Mutating a nanobody against a Synechococcus nucleotidyltransferase

Target, a nucleotidyltransferase from an unclassified Synechococcus: MAMASPPSNSNTVAEIRERKLQRRLADLRDSAERLVVGCPGGSLWLFGSLARGDWDAYSDVDMLAIAATSEDAETLADAVFSHQVADDVLALSTTEWERLRCSQDPYWQAISRDALCLAKG

Starting binder, a nanobody numbered sequentially rather than by an antibody scheme: QVQLVETGGGLVQPGGSLRLSCTASGFNFSIKPMTWYRQAPGKQRELVAVIRNYRGRTNYTDSVRGRFTISRDNTKNMVYLQMNSLKPEDTAVYYCNVFVSGSWGQGTQVTVSS

Computed backbone of the complex, before any changes:
């Protein structure tokens, strides 16, 4: 027996929450795009509860700063943190990013699985 | 070169406590997550705890949550693991690591036995 579709729910808690999430993501994308200009070949990614969609009002903004070298990634991460775009930032060379994506540790796997690209320089 | 030196291991009775230390060099310590792993005989090395750099947030594997505390001192390039309520299952060589680095120190042996 097929389940009936739920009725239309304009202004439900879920719809309000989704609109807030998309507005927050747009603001983060705008900020990330401005920051990556200073880092050709770099990228900024969101992870954690905001990237998963299971956030609340107190959730941290967690970001990855990825660049060809550790030094470039560190410079980008420091810019993200000092401009208060994110509450925490992980700086990764592309080699470190590959190791993280290939890790068998559940903690690292979750970060790479959740990661959502915000900007590329 | 990444260098990691673990100290503080030893023999302790069940229910006891140990504090492990790790001195780290060869990378920008203050902006990197630090980790503890452990490897028991015949088992694969497993992640135990993570501490992140800017906000210092921590995460733990389920078997140690509530008993172990990871901490860091960016001024000394040190990471610590306070281990309380130790169990025989915690017997292992403990290693600190930077992120997902392929570089490992010698580790420090923790033995929990009556």
């Amino acid at each position: 027996m097929a389940m009936a579709s739920p009725p239309s729910n304009s202004n439900t808690v879920a719809e309000i929450r989704e609109r807030k999430l998309q507005r927050r993501l747009a603001d983060l994308r705008d900020s990330a795009e401005r920051l990556v200009v200073g880092c050709p070949g770099g990228s900024l990614w969101l992870f954690g509860s905001l990237a998963r969609g299971d956030w609340d009002a107190y959730s941290d903004v967690d970001m990855l700063a990825i660049a060809a070298t550790s030094e470039d990634a560190e410079t980008l991460a420091d810019a993200v943190f000092s401009h208060q775009v994110a509450d925490d930032v992980l700086a990764l060379s592309t080699t470190e990013w590959e190791r993280l994506r290939c890790s068998q540790d559940p903690y690292w796997q979750a970060i790479s699985r959740d990661a959502l690209c915000l900007a590329k320089g | 070169q990444v260098q990691l030196v673990e100290t503080g291991g030893g023999l302790v009775q069940p229910g006891g406590s140990l504090r492990l230390s790790c001195t780290a060099s060869g990378f920008n310590f203050s902006i990197k997550p630090m980790t503890w792993y452990r490897q028991a005989p015949g088992k694969q090395r497993e992640l135990v705890a993570v501490i992140r750099n800017y906000r210092g947030r921590t995460n733990y594997t389920d078997s140690v949550r509530g008993r172990f505390t990871i901490s860091r001192d960016n001024t000394k390039n040190m990471v610590y693991l306070q281990m309380n309520s130790l169990k025989p299952e915690d017997t292992a060589v403990y290693y600190c690591n930077v992120f997902v680095s392929g570089s490992w120190g010698q580790g420090t042996q923790v033995t929990v036995s009556s």

Every structure and binding outcome here comes from computation, and nothing has been measured.

1. The binder's K32, in CDR1, forms a salt bridge with target E96 and a hydrogen bond to the backbone of target A91. Which way does predicted affinity move with K32->T? Sharply downward, so the starting design remains the running best. The variant cannot be placed on the target with confidence. Threonine is short and uncharged, and probably cannot reach either partner.

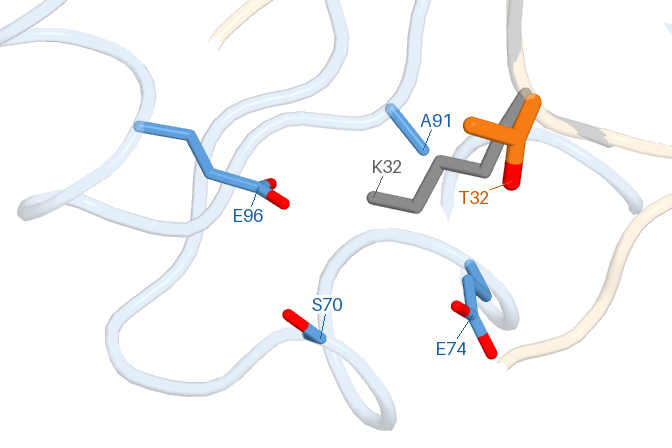
K32->T laid onto the earlier design's pose near target E74, A91 and E96, with the old side chain gray, the new one orange and target residues blue. The close-ups each come from a single predicted structure, whose polar contacts are dashed; a bond that most other predictions lack is treated as absent in the text.

2. The binder's V50, in CDR2, rests against target Y107. What does V50->F do to predicted binding? It impairs it. The ring touches target Y107 and W108, but binder Y37 loses its hydrogen bond to target D105, and binder R52 and V100 lose contact with target F47 and R99, respectively. The added bulk probably nudges the surrounding interface out of register.

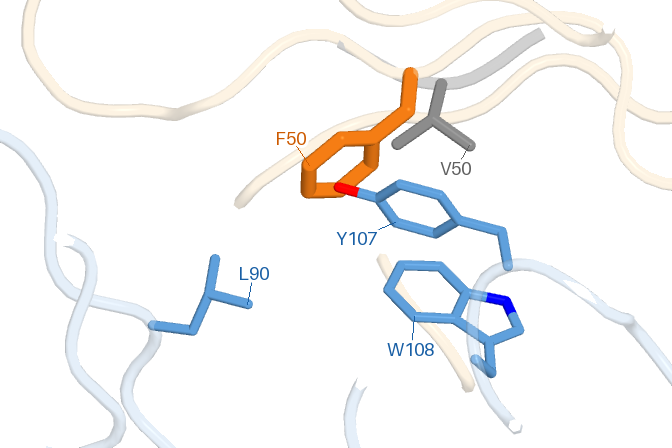
V50->F beside target L90, Y107 and W108.

3. The binder's Y54, in CDR2, lies against target F81, D88 and V89. What is the verdict on Y54->L? Detrimental, by prediction. Leucine keeps contact with target F81 and D88 but loses V89. It likely covers this patch less well than tyrosine's flat ring, and it has no hydroxyl to offer.

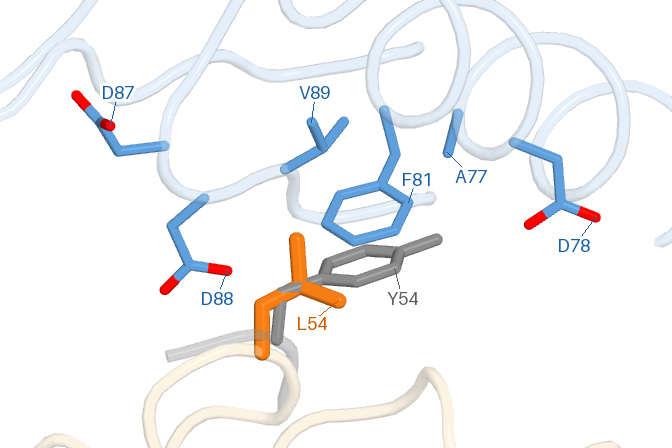
Y54->L among target F81, D88 and V89.

4. Next to that tyrosine, the binder's N53 only grazes target D88, V89 and L90. Were the binder to carry N53->I and Y54->W, how would it fare against the running best? Likely worse, the prediction says. Tryptophan keeps tyrosine's partners, while isoleucine makes no lasting contact. Binder K32 loses its hydrogen bond to target A91, and binder P33 and R52 slip off target L90 and F47. Crowding may shift the loops, though neither mutation can be blamed alone.

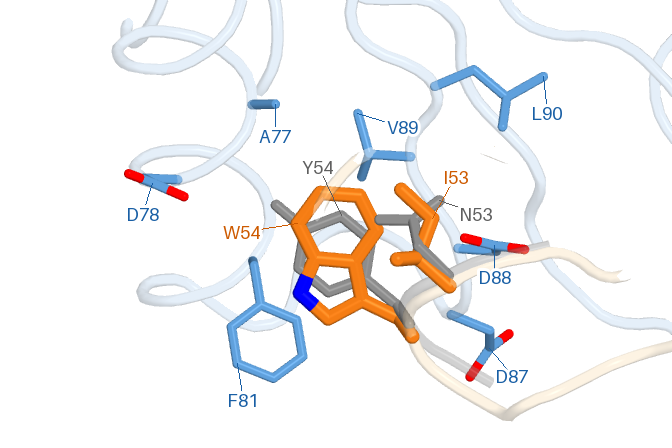
N53->I and Y54->W near target F81, D88, V89 and L90.

5. The binder's K32 holds target A91 and E96, and its R55, in CDR2, forms salt bridges with target D60 and D87. Would I regret ordering K32->N with R55->T? Probably, since predicted binding gets far worse. No reliable pose emerges. Both mutations remove positive charges facing acidic residues, but losing K32 alone is already very costly in variant 1, so this says little about R55.

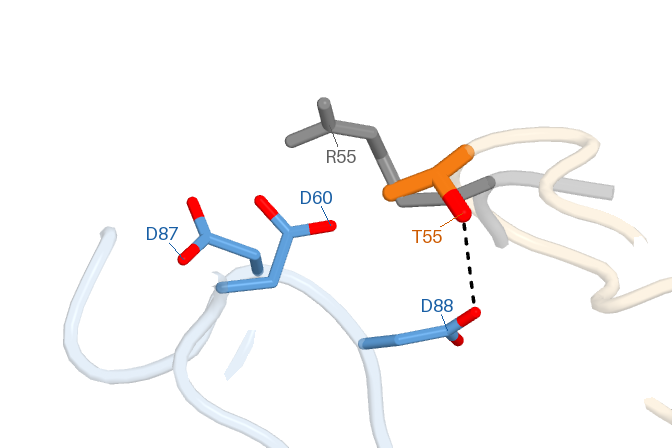
R55->T near target D60, D87 and D88.

6. The binder's N53 skims target D88, V89 and L90, and its S101, in CDR3, has no persistent contact. Is N53->G with S101->G one to keep, cut or shrug at? Keep: predicted binding improves, and this becomes the running best. G53 has no stable partner, but the G101 backbone hydrogen-bonds to target R99. Binder V50, Y54 and R55 gain contact with target W108, D78 and F81, respectively, while binder P33 leaves target L90. Glycine's flexibility may let the loops settle, though the credit belongs to the pair.

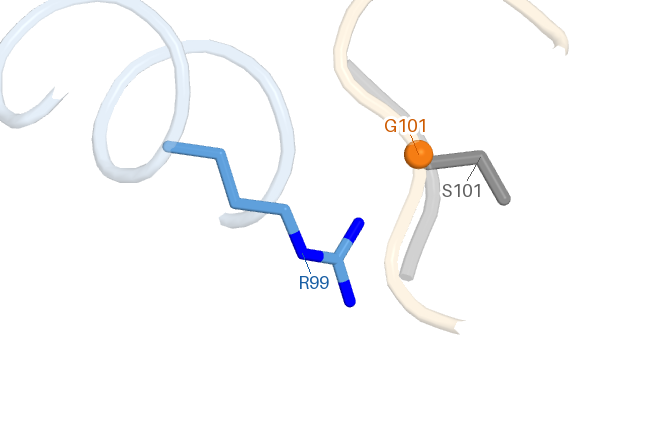
S101->G beside target R99.

7. The binder's F99, in CDR3, touches target L90, L92, E96, L100 and W108. Which way does predicted affinity move with F99->V? Upward, and the mutation joins the running best. Valine touches only target L92 and W108, while binder K32 gains contact with target E74. The ring may have been too bulky here, so that removing it lets neighboring residues sit better.

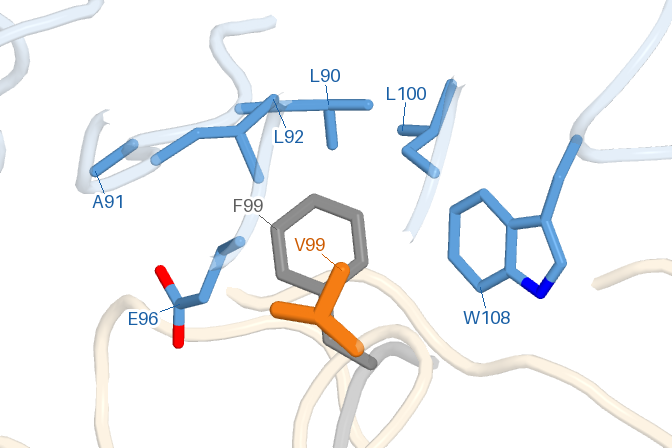
F99->V among target L90, L92, E96, L100 and W108.

8. The binder's R52, in CDR2, forms salt bridges with target D62 and D88 and leans on target F47 and L90. What does R52->N do to predicted binding? It impairs it severely. Asparagine hydrogen-bonds to target D88 and still touches L90, but the salt bridges and the F47 contact disappear. A short, neutral side chain apparently cannot replace one that spans these strand aspartates.

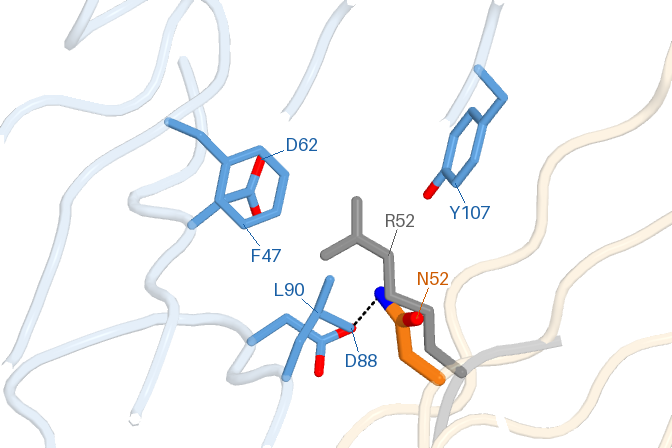
R52->N near target F47, D62, D88 and L90.

9. The binder's R55 now pairs with target D87 and touches D88, while its G101 only brushes target R99. What is the verdict on R55->K with G101->D? The prediction calls it detrimental. Lysine forms salt bridges with target D60 and D87, aspartate hardly meets target R99, and binder P33 regains target L90. These contacts do not explain the decline.

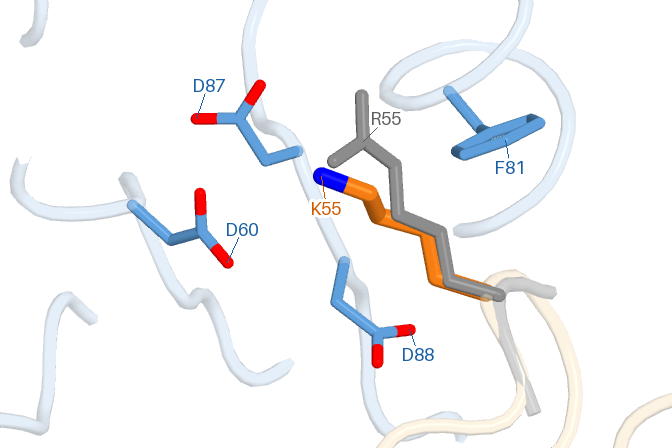
R55->K near target D60, D87 and D88.

10. The binder's R52 bridges target D62 and D88. Its Y54 now lies against target A77, D78, F81 and V89, hydrogen-bonding to the side chain and backbone of D78. With R52->K and Y54->S, how would the binder compare with the running best? It is predicted to fare far worse. Its position on the target becomes uncertain. Lysine keeps the charge but lacks arginine's forked tip, and serine gives up the ring, so either could be responsible.

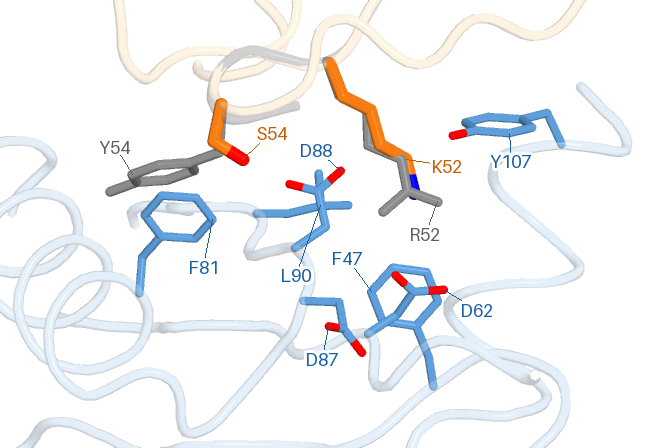
R52->K and Y54->S laid onto the earlier design's pose near target D62, F81 and D88.

11. The binder's N59, in CDR2, touches target Y107, and its G101 sits at the edge of target R99. Would I regret ordering N59->A with G101->D? Probably, as modelled binding gets worse. Alanine still touches target Y107, and aspartate forms a salt bridge with target R99. However, binder K32 loses target E74, and framework residue L47 loses target W108. G101->D also appears in variant 9, which makes it a suspect, but it is never tested alone.

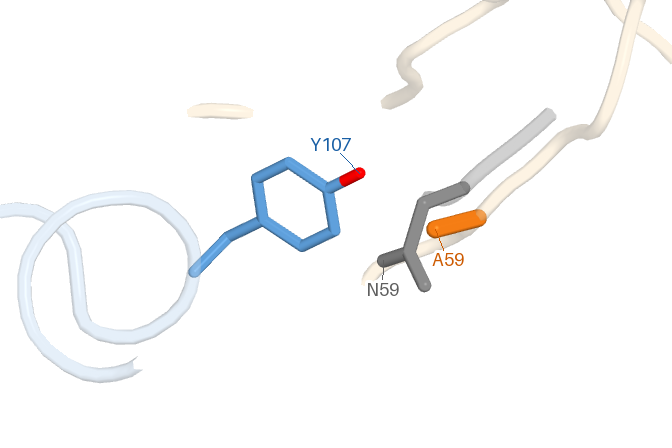
N59->A beside target Y107.

12. The binder's R52 pairs with target D62 and D88, and its R55 with target D87. Is R52->Y with R55->N one to keep, cut or shrug at? Cut: predicted binding worsens greatly. The model finds no convincing arrangement for the complex. Both replacements can form hydrogen bonds, but neither is charged, which probably leaves the target's aspartates poorly matched.

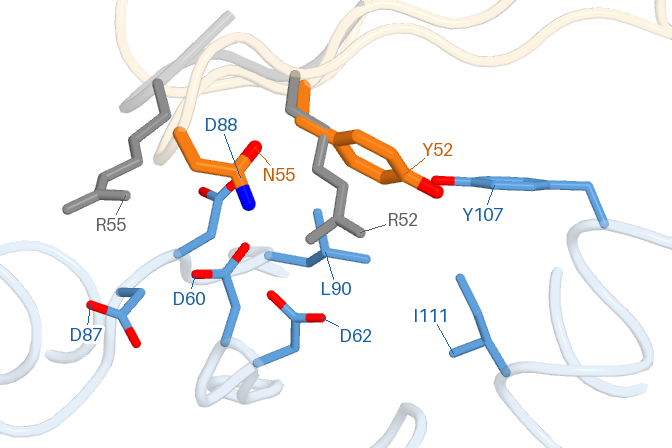
R52->Y and R55->N laid onto the earlier design's pose near target D60, D62, D87 and D88.

13. The binder's R57, in CDR2, forms salt bridges with target D60, D62 and D88. Which way does predicted affinity move with R57->E? It stays about where it is, and the running best is unchanged. Glutamate sits near the like charges of target D62 and D88, and binder K32 loses target E74. The contacts do not account for this tolerance, but they suggest that a salt bridge in a model need not contribute much.

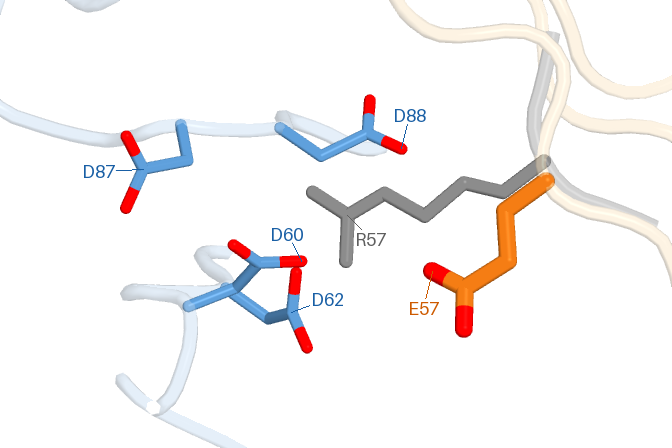
R57->E near target D60, D62 and D88.

14. Besides their salt bridges, the binder's R52 presses on target F47, D88 and L90, and its R55 on target D87 and D88. What do R52->L and R55->L together do to predicted binding? They impair it greatly. L52 touches target D88 and L90, while L55 touches target F81 and D87 and hydrogen-bonds through its backbone to D88. Binder P33 regains target L90, but binder V99 loses target W108. Nonpolar contact seems a poor substitute for charge pairing on this acidic patch.

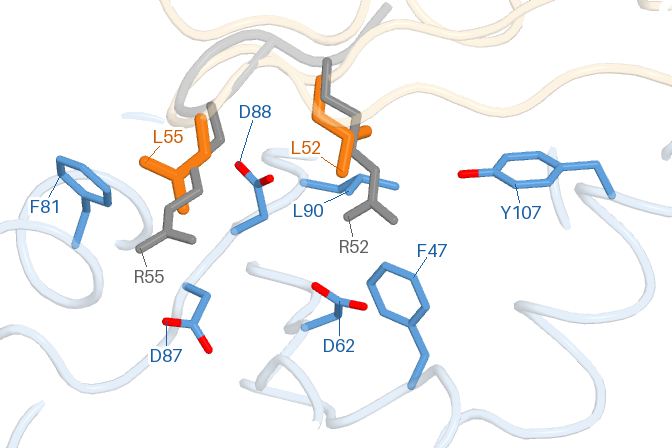
R52->L and R55->L near target D62, F81, D87, D88 and L90.

15. The binder's K32 touches target E74 and bonds with target A91 and E96, while its CDR1 neighbor P33 grazes target L90. What is the verdict on K32->R with P33->A? Beneficial in the prediction, so both enter the running best. Arginine keeps lysine's bonds and adds a salt bridge to target E74, while alanine remains marginal. Binder I31 and V100 gain target D78 and E96, and the G101 hydrogen bond to target R99 returns, although binder V50, R52 and R57 each lose some packing. Arginine's broad tip plausibly suits the paired glutamates, but removing proline may also help.

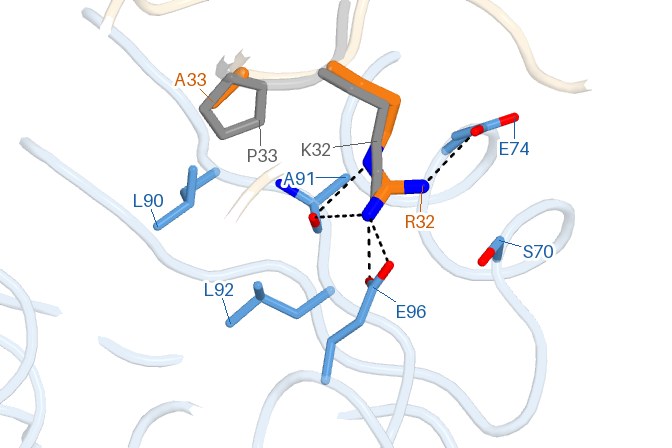
K32->R and P33->A near target E74, L90, A91 and E96.

16. The binder's V99 sits against target L92 and W108. Were the binder to carry V99->I, how would it fare? Likely on par with the running best, by prediction, and valine stays. Isoleucine touches only target W108, and binder R55 loses its salt bridge to target D87. The site seems to tolerate an extra carbon without rewarding it.

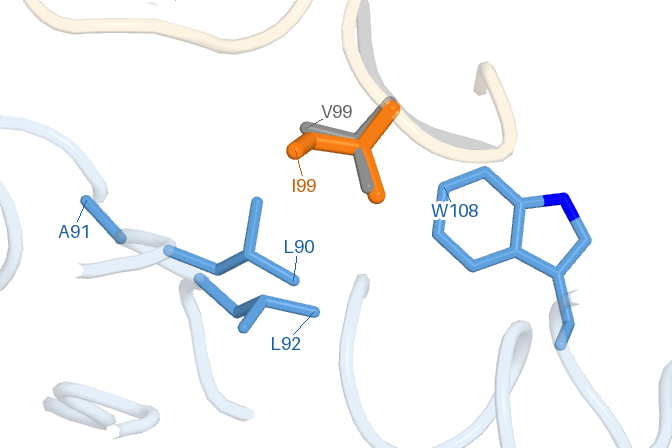
V99->I beside target L92 and W108.

17. The binder's V99 still contacts target L92 and W108. Would I regret ordering V99->G? Not really, since predicted binding is about unchanged, and the running best stands. Glycine scarcely reaches target W108, and binder I31 loses target D78. The gain in variant 7 therefore probably comes from removing phenylalanine's bulk rather than from valine's own contacts.

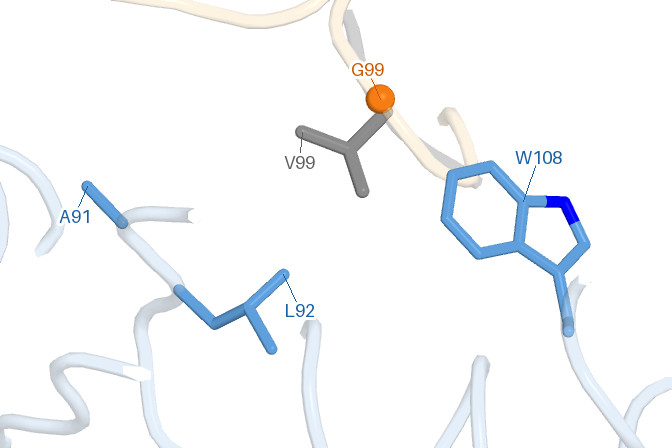
V99->G near target L92 and W108.

The best design overall is variant 15, carrying K32->R, P33->A, N53->G, F99->V and S101->G. It is predicted to bind far better than the starting design, with a confidently modelled interface.

Final sequence: QVQLVETGGGLVQPGGSLRLSCTASGFNFSIRAMTWYRQAPGKQRELVAVIRGYRGRTNYTDSVRGRFTISRDNTKNMVYLQMNSLKPEDTAVYYCNVVVGGSWGQGTQVTVSS

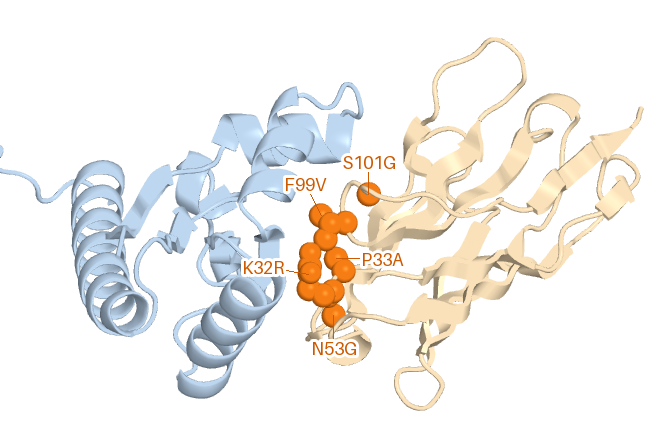
The whole final complex, with the target pale blue, the binder pale orange and the side chains that differ from the start as orange spheres.

The predictions favor long, positive side chains at two binder positions. Position 32 wants lysine or arginine to reach target E96 and the A91 backbone, with arginine also pairing with target E74. Position 52 wants arginine between target D62 and D88. Binder R55, facing target D87, is prudent to retain, although it is never mutated alone, whereas R57 tolerates even a reversed charge.

They also favor tyrosine at binder position 54, against target D78, F81 and V89. Around target Y107 and W108, which binder T35, Y37, L47, V50, N59 and V100 help cover, they favor valine over phenylalanine at position 50. Position 99 accepts valine, isoleucine or glycine, and glycines at 53 and 101 help when introduced together.

The predictions argue against short or neutral residues at binder positions 32 and 52, phenylalanine at 50 or 99, leucine at 54 and, more tentatively, aspartate at 101. Extra contacts alone do not make a design better against this target.